Biochemist: The target is a putative gamma-glutamylcyclotransferase from Geoglossaceae, possibly just one domain of it.

Target sequence: MARKFLAYNEEQHLRPRNPNIFRKELYFFYGTLADPATLAKVLNLPNRPVLQPAKIIGYRCMLWGQYPALMDDRFRGKVHGVVYEVQSPEDVKLLEAYETDRYGNTACEIVLEDGTKVIGRTFQWEGQKGDLVEGVFDLKGWQMGGPGAAL

Starting minibinder: VEDPREILLRAFELVRSLEDEEEEAEALLRAVRAYSRSGDPEALEALRRRVEEAARIVERRRARQ

Computed backbone of the complex, before any changes:
Amino acid sequence: MARKFLAYNEEQHLRPRNPNIFRKELYFFYGTLADPATLAKVLNLPNRPVLQPAKIIGYRCMLWGQYPALMDDRFRGKVHGVVYEVQSPEDVKLLEAYETDRYGNTACEIVLEDGTKVIGRTFQWEGQKGDLVEGVFDLKGWQMGGPGAAL
Amino acid sequence: VEDPREILLRAFELVRSLEDEEEEAEALLRAVRAYSRSGDPEALEALRRRVEEAARIVERRRARQ
């Protein structure tokens, strides 16, 4: 049938068959991108995404101003957050632009809600450690009015 | 050829299993980060070598127990 043939060819032409292709990966968010409204704005999503709870092991947070900064802490370090499956390399670029060069996109071991361990990615502090202070990021304060609520 | 994700999962497990082998654990984490950022085949091979050395260290420790 002509429609089936055309649809088959169209899908093949719209998708490379065997490139070095982008792989969809889970991203772990522990700061402002853990807010669904913020994430939707950064990625230009039509609707707020549903984010699943998760944690990463071997890390802890400090603060860069009001923002959390992820640091290595391999013994007892644990950070709670959310995961989102990033759909395109364009979305990765948007995330990296939002995080700037102060945070690096790196692999991490994510513990899903069911206890499953998977490899995903997160944004880890790459700025100067001297710019960081101890403290806890206040996501609810961010969502309600931004940084003034967290001070 | 191993899936790089499996190598990374082993690396994170070994970081936990190395306990007080701080220098080796730090070297393994640096190799993870280097591969994560570049995707470079040379960085993946360096990571693989670090994973193999870490595994040997952990196995020797267990054999003494």

Structural biologist: Every structure and outcome here is computed, and none is measured.

Biochemist: The first step puts glycine in place of Ala25 and lysine in place of Arg37, both in the binder's second helix. Ala25 rests against the target's Arg74, and Arg37 forms a salt bridge with its Glu126. What happens?

Structural biologist: The ranking hardly moves, so the start remains the parent sequence. Lysine, also positive, keeps the bridge, while glycine only grazes target Arg74. The pose shifts, and binder Glu26 replaces Glu22 as that arginine's partner, perhaps an even trade.

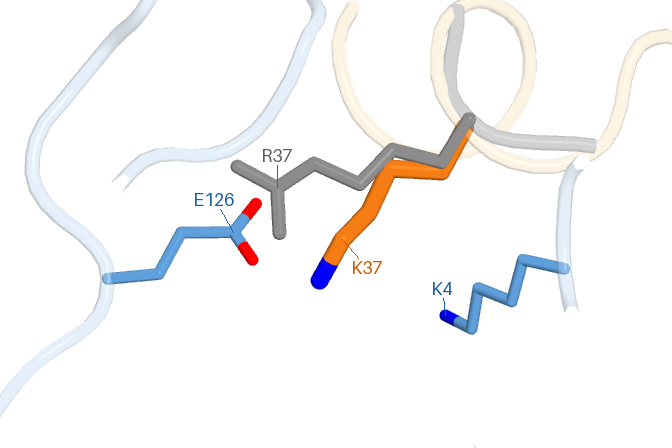
Lysine in place of Arg37 near target Lys4 and Glu126, with the old binder overlaid on the new pose, the old side chain gray, the new one orange and target residues blue. These views use one predicted model apiece and draw its polar contacts as dashes; the text goes by what most predictions agree on, which may be fewer bonds.

Biochemist: What about valine in place of Leu9 and leucine in place of Asp20? In the first helix, Leu9 contacts target Val118 and Ile119; in the loop, Asp20 skims target Arg74.

Structural biologist: It ranks about level and is not kept. The shorter valine reaches only Ile119, but new contacts from binder Leu18 and Leu20 around target Arg74 may compensate.

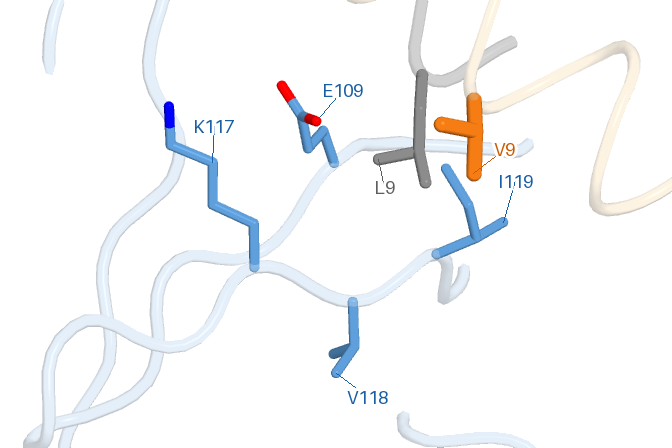
Valine in place of Leu9, with target Glu109, Lys117, Val118 and Ile119.

Biochemist: Next is lysine in place of Arg5, with glutamate in place of Ala25. Arg5, in the first helix, lies on target Ile119 near the like-charged Arg23, and Ala25 touches target Arg74.

Structural biologist: That underperforms badly in silico. The glutamate forms a salt bridge with Arg74, but binder Val15 and Glu22 lose their bonds to it. Lysine keeps the positive charge while largely letting go of Ile119, which may be costly.

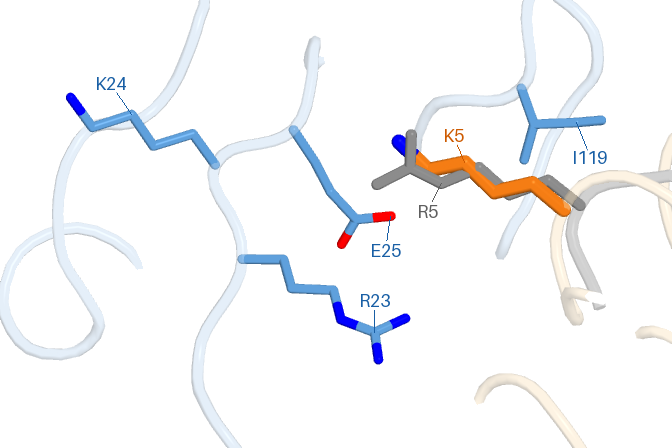
Lysine in place of Arg5, with target Arg23, Lys24, Glu25 and Ile119.

Biochemist: And leucine in place of Glu19, with proline in place of Ser36? Glu19, in the loop, makes a backbone hydrogen bond to target Arg74. Ser36, in the second helix, sits against target Thr106 and hydrogen-bonds to Ala107 and Arg121.

Structural biologist: This is expected to reduce affinity sharply. Leucine only brushes the target, proline makes no lasting contact, and binder Arg37 loses its salt bridge. Proline lacks a backbone amide hydrogen and may distort the helix, though the paired substitutions leave the blame uncertain.

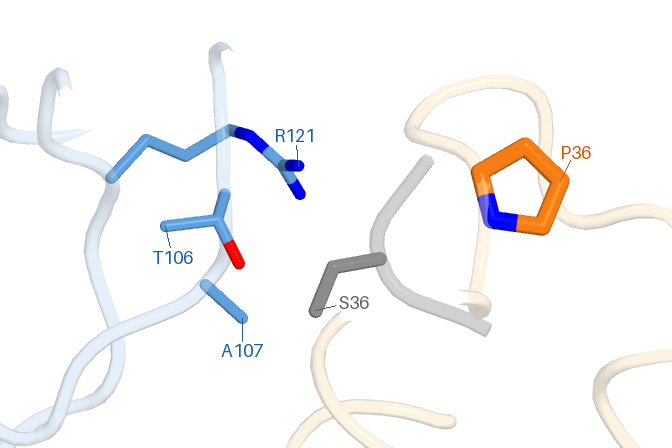
Proline in place of Ser36, with target Thr106, Ala107 and Arg121.

Biochemist: Take tyrosine in place of Leu8 and glutamine in place of Glu22. Leu8, in the first helix, nestles against target Ala107 and Ile119, while the loop's Glu22 pairs with target Arg74.

Structural biologist: The variant ranks lower. Tyrosine's larger ring finds only the same partners, and neutral glutamine cannot keep the salt bridge. Either could contribute.

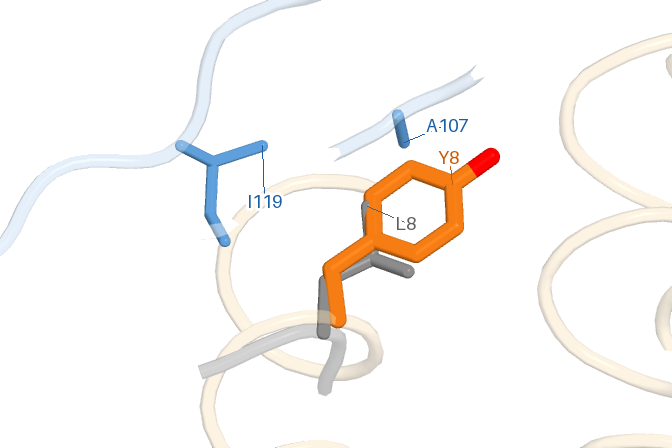
Tyrosine in place of Leu8, with target Ala107 and Ile119.

Biochemist: How does the first helix take methionine in place of Phe12 and serine in place of Val15? Phe12 covers target Cys108, Glu109 and Ile119, and Val15 meets target Arg74 through packing and a backbone hydrogen bond.

Structural biologist: Predicted affinity falls. Methionine keeps those neighbors and adds target Ala107, but a flexible chain may cover the strands less well than a flat ring. Serine retains the hydrogen bond without valine's packing.

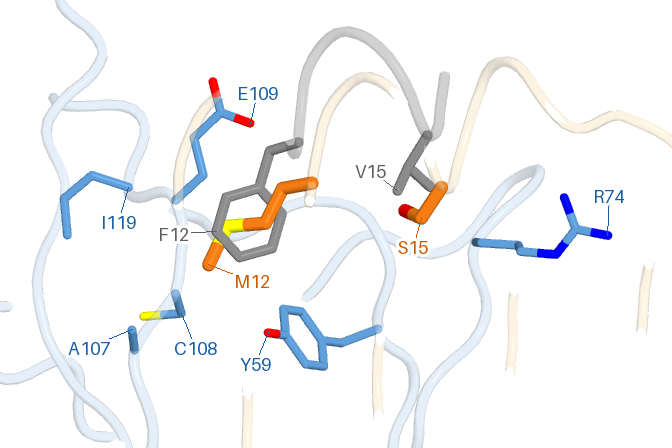
Methionine in place of Phe12 and serine in place of Val15, with target Arg74, Ala107, Cys108, Glu109 and Ile119.

Biochemist: Now consider aspartate in place of Arg5 and glycine in place of Ser36. Arg5 sits by target Arg23 and Ile119, and Ser36 by target Thr106, Ala107 and Arg121.

Structural biologist: This outperforms in silico and becomes the parent sequence. Aspartate turns repulsion from Arg23 into a salt bridge while still touching Ile119. Glycine keeps the backbone bond to Arg121, and binder Arg33 gains hydrogen bonds to target Tyr59 and Ala107. Both charge reversal and a closer fit are plausible causes.

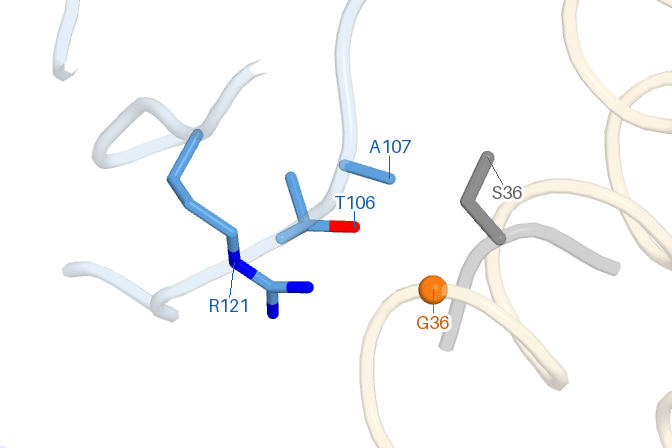
Glycine in place of Ser36, with target Thr106, Ala107 and Arg121.

Biochemist: What comes of tyrosine in place of Glu2 and serine in place of Glu6? Both lie near the binder's amino terminus, without steady target contacts.

Structural biologist: The pair ranks lower than the new parent sequence. Neither replacement engages the target, so the contacts offer no explanation.

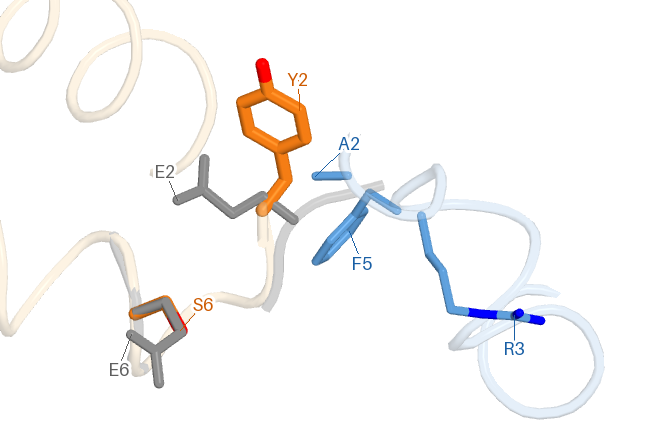
Tyrosine in place of Glu2 and serine in place of Glu6 near target Ala2, Arg3 and Phe5, with the old binder overlaid on the new pose.

Biochemist: Suppose we have glutamate in place of Asp5 and phenylalanine in place of Arg37. Asp5 pairs with target Arg23, while Arg37 now lies along target Gly104 and Thr106 and bridges to Glu126.

Structural biologist: That is expected to reduce affinity. The longer glutamate keeps its bridge but approaches the target's like-charged Glu25. Phenylalanine packs broadly, yet gives up the charge pairing with Glu126. Either may hurt.

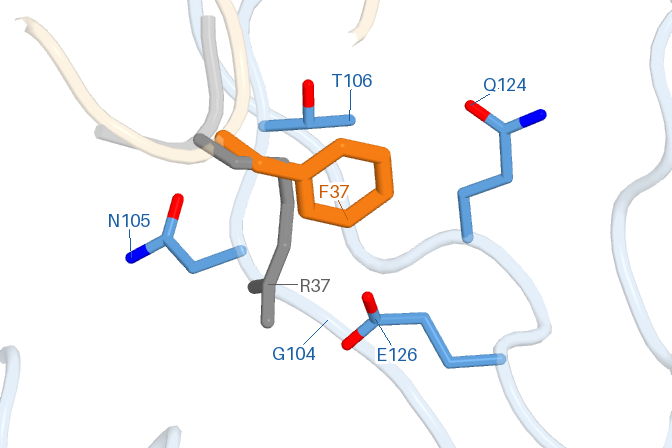
Phenylalanine in place of Arg37, with target Gly104, Asn105, Thr106 and Glu126.

Biochemist: What about isoleucine in place of Leu8 and isoleucine in place of Leu29? Leu8 touches target Ile119, and Leu29, in the second helix, touches target Asp72.

Structural biologist: It ranks far lower. Position 8 keeps its contact, while position 29 nearly loses Asp72. Isoleucine branches near the backbone and may fit these helices less well, but the contacts hardly explain so large a drop.

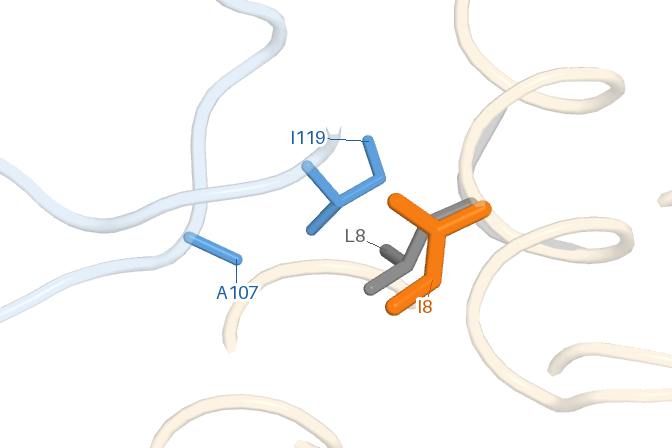
Isoleucine in place of Leu8, with target Ala107 and Ile119.

Biochemist: Then comes serine in place of Asp5, with valine in place of Phe12. Asp5 bridges to target Arg23, and Phe12 spans target Cys108, Glu109 and Ile119.

Structural biologist: The design underperforms severely in silico, and no reliable bound arrangement emerges. New contacts cannot be read, but removing a charge and a large ring together probably leaves the first helix poorly anchored.

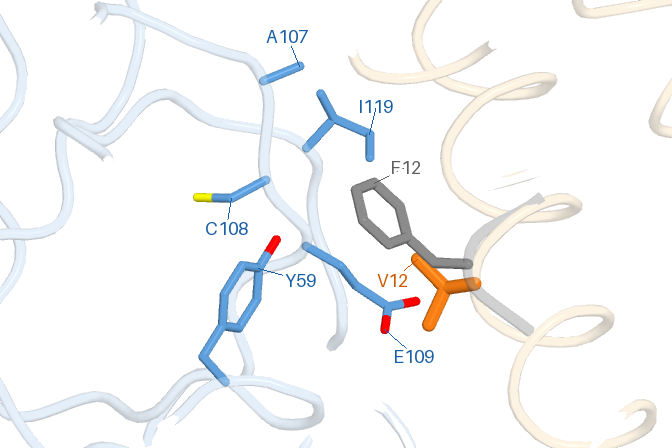
Valine in place of Phe12, overlaid on the earlier design's pose, with target Ala107, Cys108, Glu109 and Ile119.

Biochemist: And tyrosine in place of Asp5, with methionine in place of Leu8? Both old residues touch target Ile119, and Asp5 also has its bridge to Arg23.

Structural biologist: Affinity is expected to drop. Both replacements still meet Ile119, and tyrosine hydrogen-bonds to its backbone. However, the salt bridge goes, the pose moves, and binder Leu29 leaves target Asp72, losses that seem to outweigh the new bond.

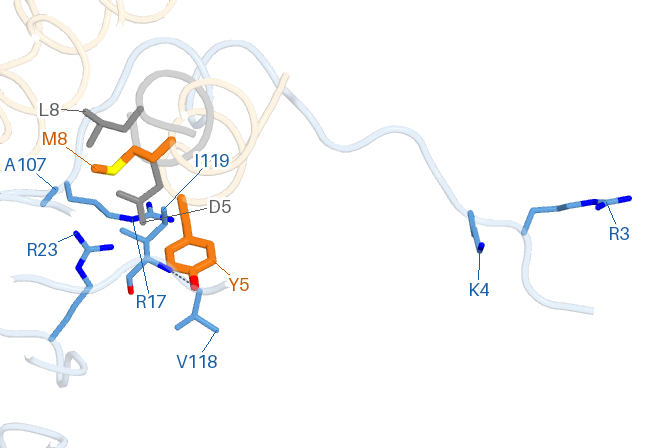
Tyrosine in place of Asp5 and methionine in place of Leu8, with target Arg23, Ala107, Val118 and Ile119.

Biochemist: This step has isoleucine in place of Ala25 and histidine in place of Arg37. Ala25 leans on target Arg74, and Arg37 reaches target Gly104, Thr106 and Glu126. How does it fare?

Structural biologist: It ranks much lower. Neither new residue holds a contact, and in the shifted pose binder Val15 and Leu29 also detach. Branched isoleucine may crowd the surface by Arg74, while histidine is short and mostly neutral.

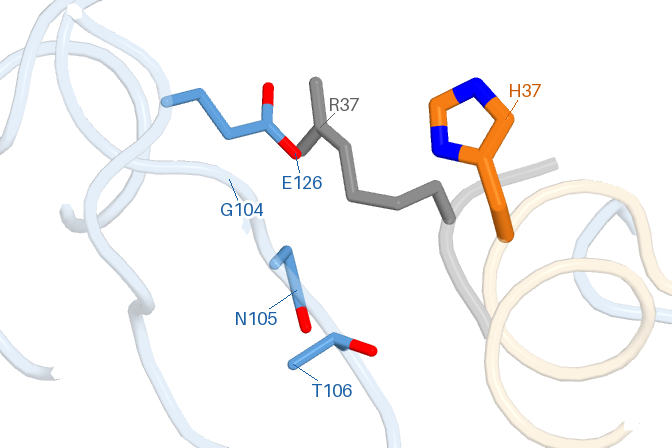
Histidine in place of Arg37, with target Gly104, Asn105, Thr106 and Glu126.

Biochemist: With those same old contacts at stake, what about glutamate in place of Ala25 and threonine in place of Arg37?

Structural biologist: There is no clear change in rank, and the parent sequence stays. Glutamate bridges to target Arg74 as binder Val15 lets go, and threonine hydrogen-bonds to target Thr106. These gains may offset the lost Glu126 bridge. Glutamate being tolerated here also casts suspicion on lysine in the third step, though the background differs.

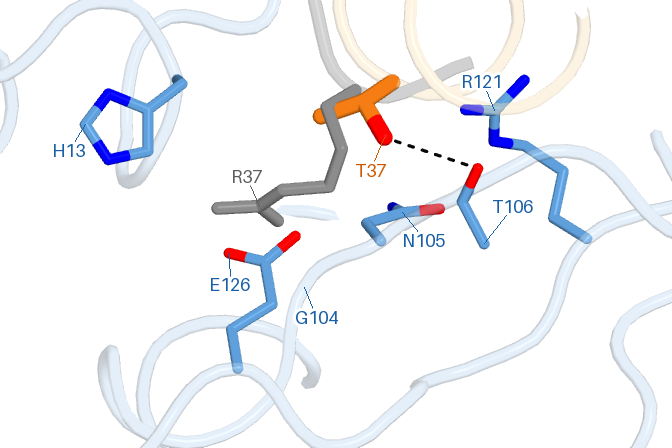
Threonine in place of Arg37, with target Thr106, Arg121 and Glu126.

Biochemist: Next, histidine in place of Asp3 and tyrosine in place of Leu9. Asp3, just before the first helix, grazes target Arg17. Leu9 now contacts target Glu109, Lys117, Val118 and Ile119.

Structural biologist: A large loss of affinity is predicted. Histidine scarcely meets the target. Tyrosine hydrogen-bonds to the backbone of Lys117 and Ile119, but the binder shifts and its Arg33 loses target Tyr59 and Ala107. The bulky ring may be pushing it out of position.

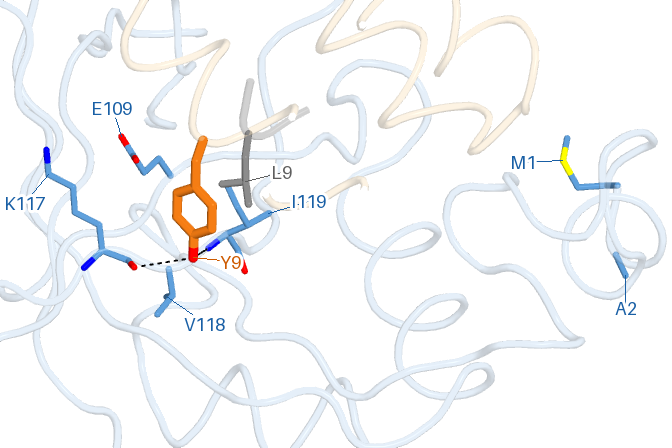
Tyrosine in place of Leu9, with target Glu109, Lys117, Val118 and Ile119.

Biochemist: What follows from isoleucine in place of Leu18 and proline in place of Leu29? Leu18, in the loop, now bonds through its backbone to target Arg74, and Leu29 rests on target Asp72.

Structural biologist: It performs about the same in silico and is not carried forward. Both contacts vanish, though new backbone bonds from binder Gly36 and Arg37 to target Ala107 and Thr106 may compensate. The contacts leave it unclear why a mid-helix proline is tolerated.

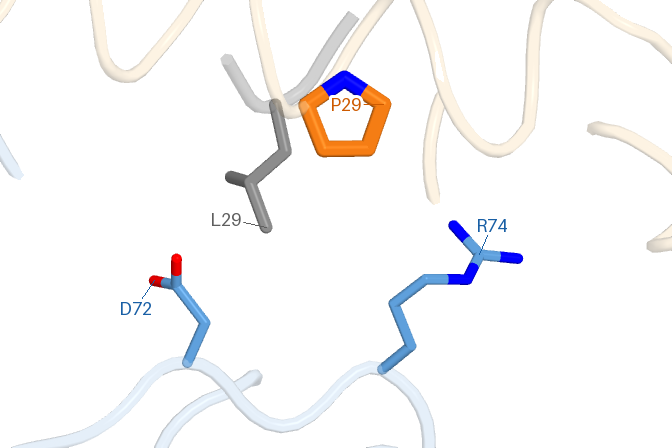
Proline in place of Leu29, with target Asp72 and Arg74.

Biochemist: How about alanine in place of Asp5 and phenylalanine in place of Leu9? Asp5 holds target Arg23, and Leu9 lies across target Glu109 and Lys117 through Ile119.

Structural biologist: This one underperforms in silico. Alanine cannot form the salt bridge. Phenylalanine keeps leucine's partners, but as with tyrosine, the pose shifts and binder Arg33 loses target Tyr59 and Ala107. That again suggests a ring is too large here.

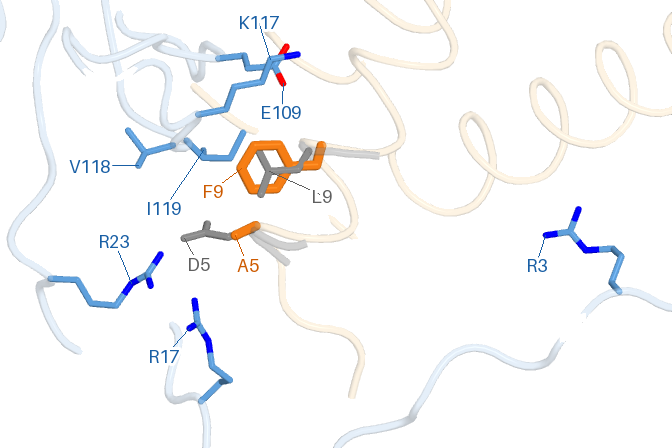
Phenylalanine in place of Leu9 and alanine in place of Asp5, with target Arg23, Glu109, Lys117, Val118 and Ile119.

Biochemist: And aspartate in place of Glu19, with glycine in place of Ala25? Glu19 now only skims target Arg74 and Phe75, while Ala25 sits against Arg74.

Structural biologist: This is expected to enhance affinity, and both substitutions are kept. Each barely reaches Arg74, but binder Glu26 now bridges to it, Asp20 settles on target Phe75, and Gly36 bonds to the backbone of target Ala107. Glycine may open room for Glu26, as in the first step. That step's rank was unchanged, however, so glycine cannot take sole credit.

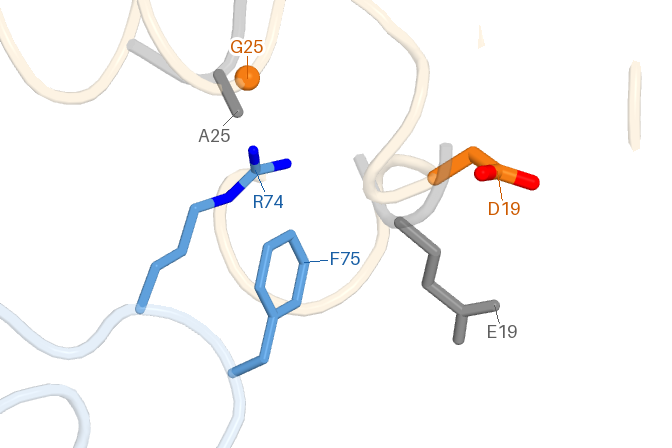
Aspartate in place of Glu19 and glycine in place of Ala25, with target Arg74 and Phe75.

Biochemist: Which design is best overall?

Structural biologist: That last one, carrying Asp5, Asp19, Gly25 and Gly36. It ranks higher than the start, and its interface is predicted with confidence.

Final sequence: VEDPDEILLRAFELVRSLDDEEEEGEALLRAVRAYGRSGDPEALEALRRRVEEAARIVERRRARQ

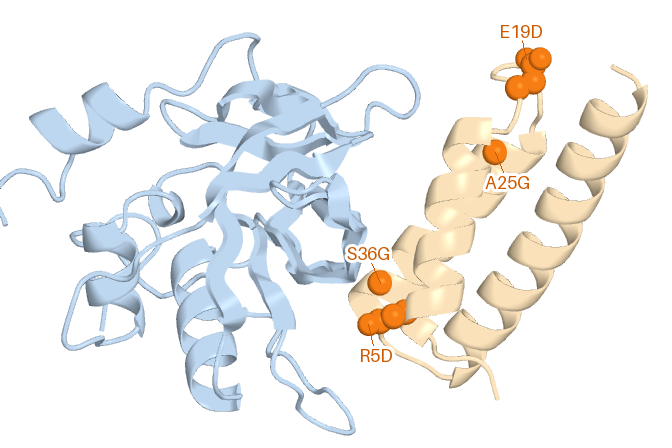
The whole final complex, with the target pale blue, the binder pale orange and side chains that differ from the start as orange spheres.

Biochemist: So what does this target want from a binder?

Structural biologist: Since substitutions come in pairs, preferences at single positions are inferences. The predictions favor a first helix that lays Leu8, Leu9 and Phe12 over the target's strands around Ile119, flanked by Asp5 pairing with target Arg23 and Arg16 with target Glu109.

Around target Arg74, they favor backbone hydrogen bonds from binder Val15 and Leu18 and a nearby acid, here Glu26. Along the second helix, they favor glycine at 25 and 36, Arg33 reaching target Tyr59, Asp72 and Gln124, and Arg37 facing target Glu126, although lysine or threonine can be tolerated at 37.

They disfavor a positive or neutral residue at binder position 5, rings at 9, replacing Leu8 or Phe12, isoleucine at 25 and proline at 36. Throughout, a new local contact tends not to pay when it pulls the rest of the binder out of place.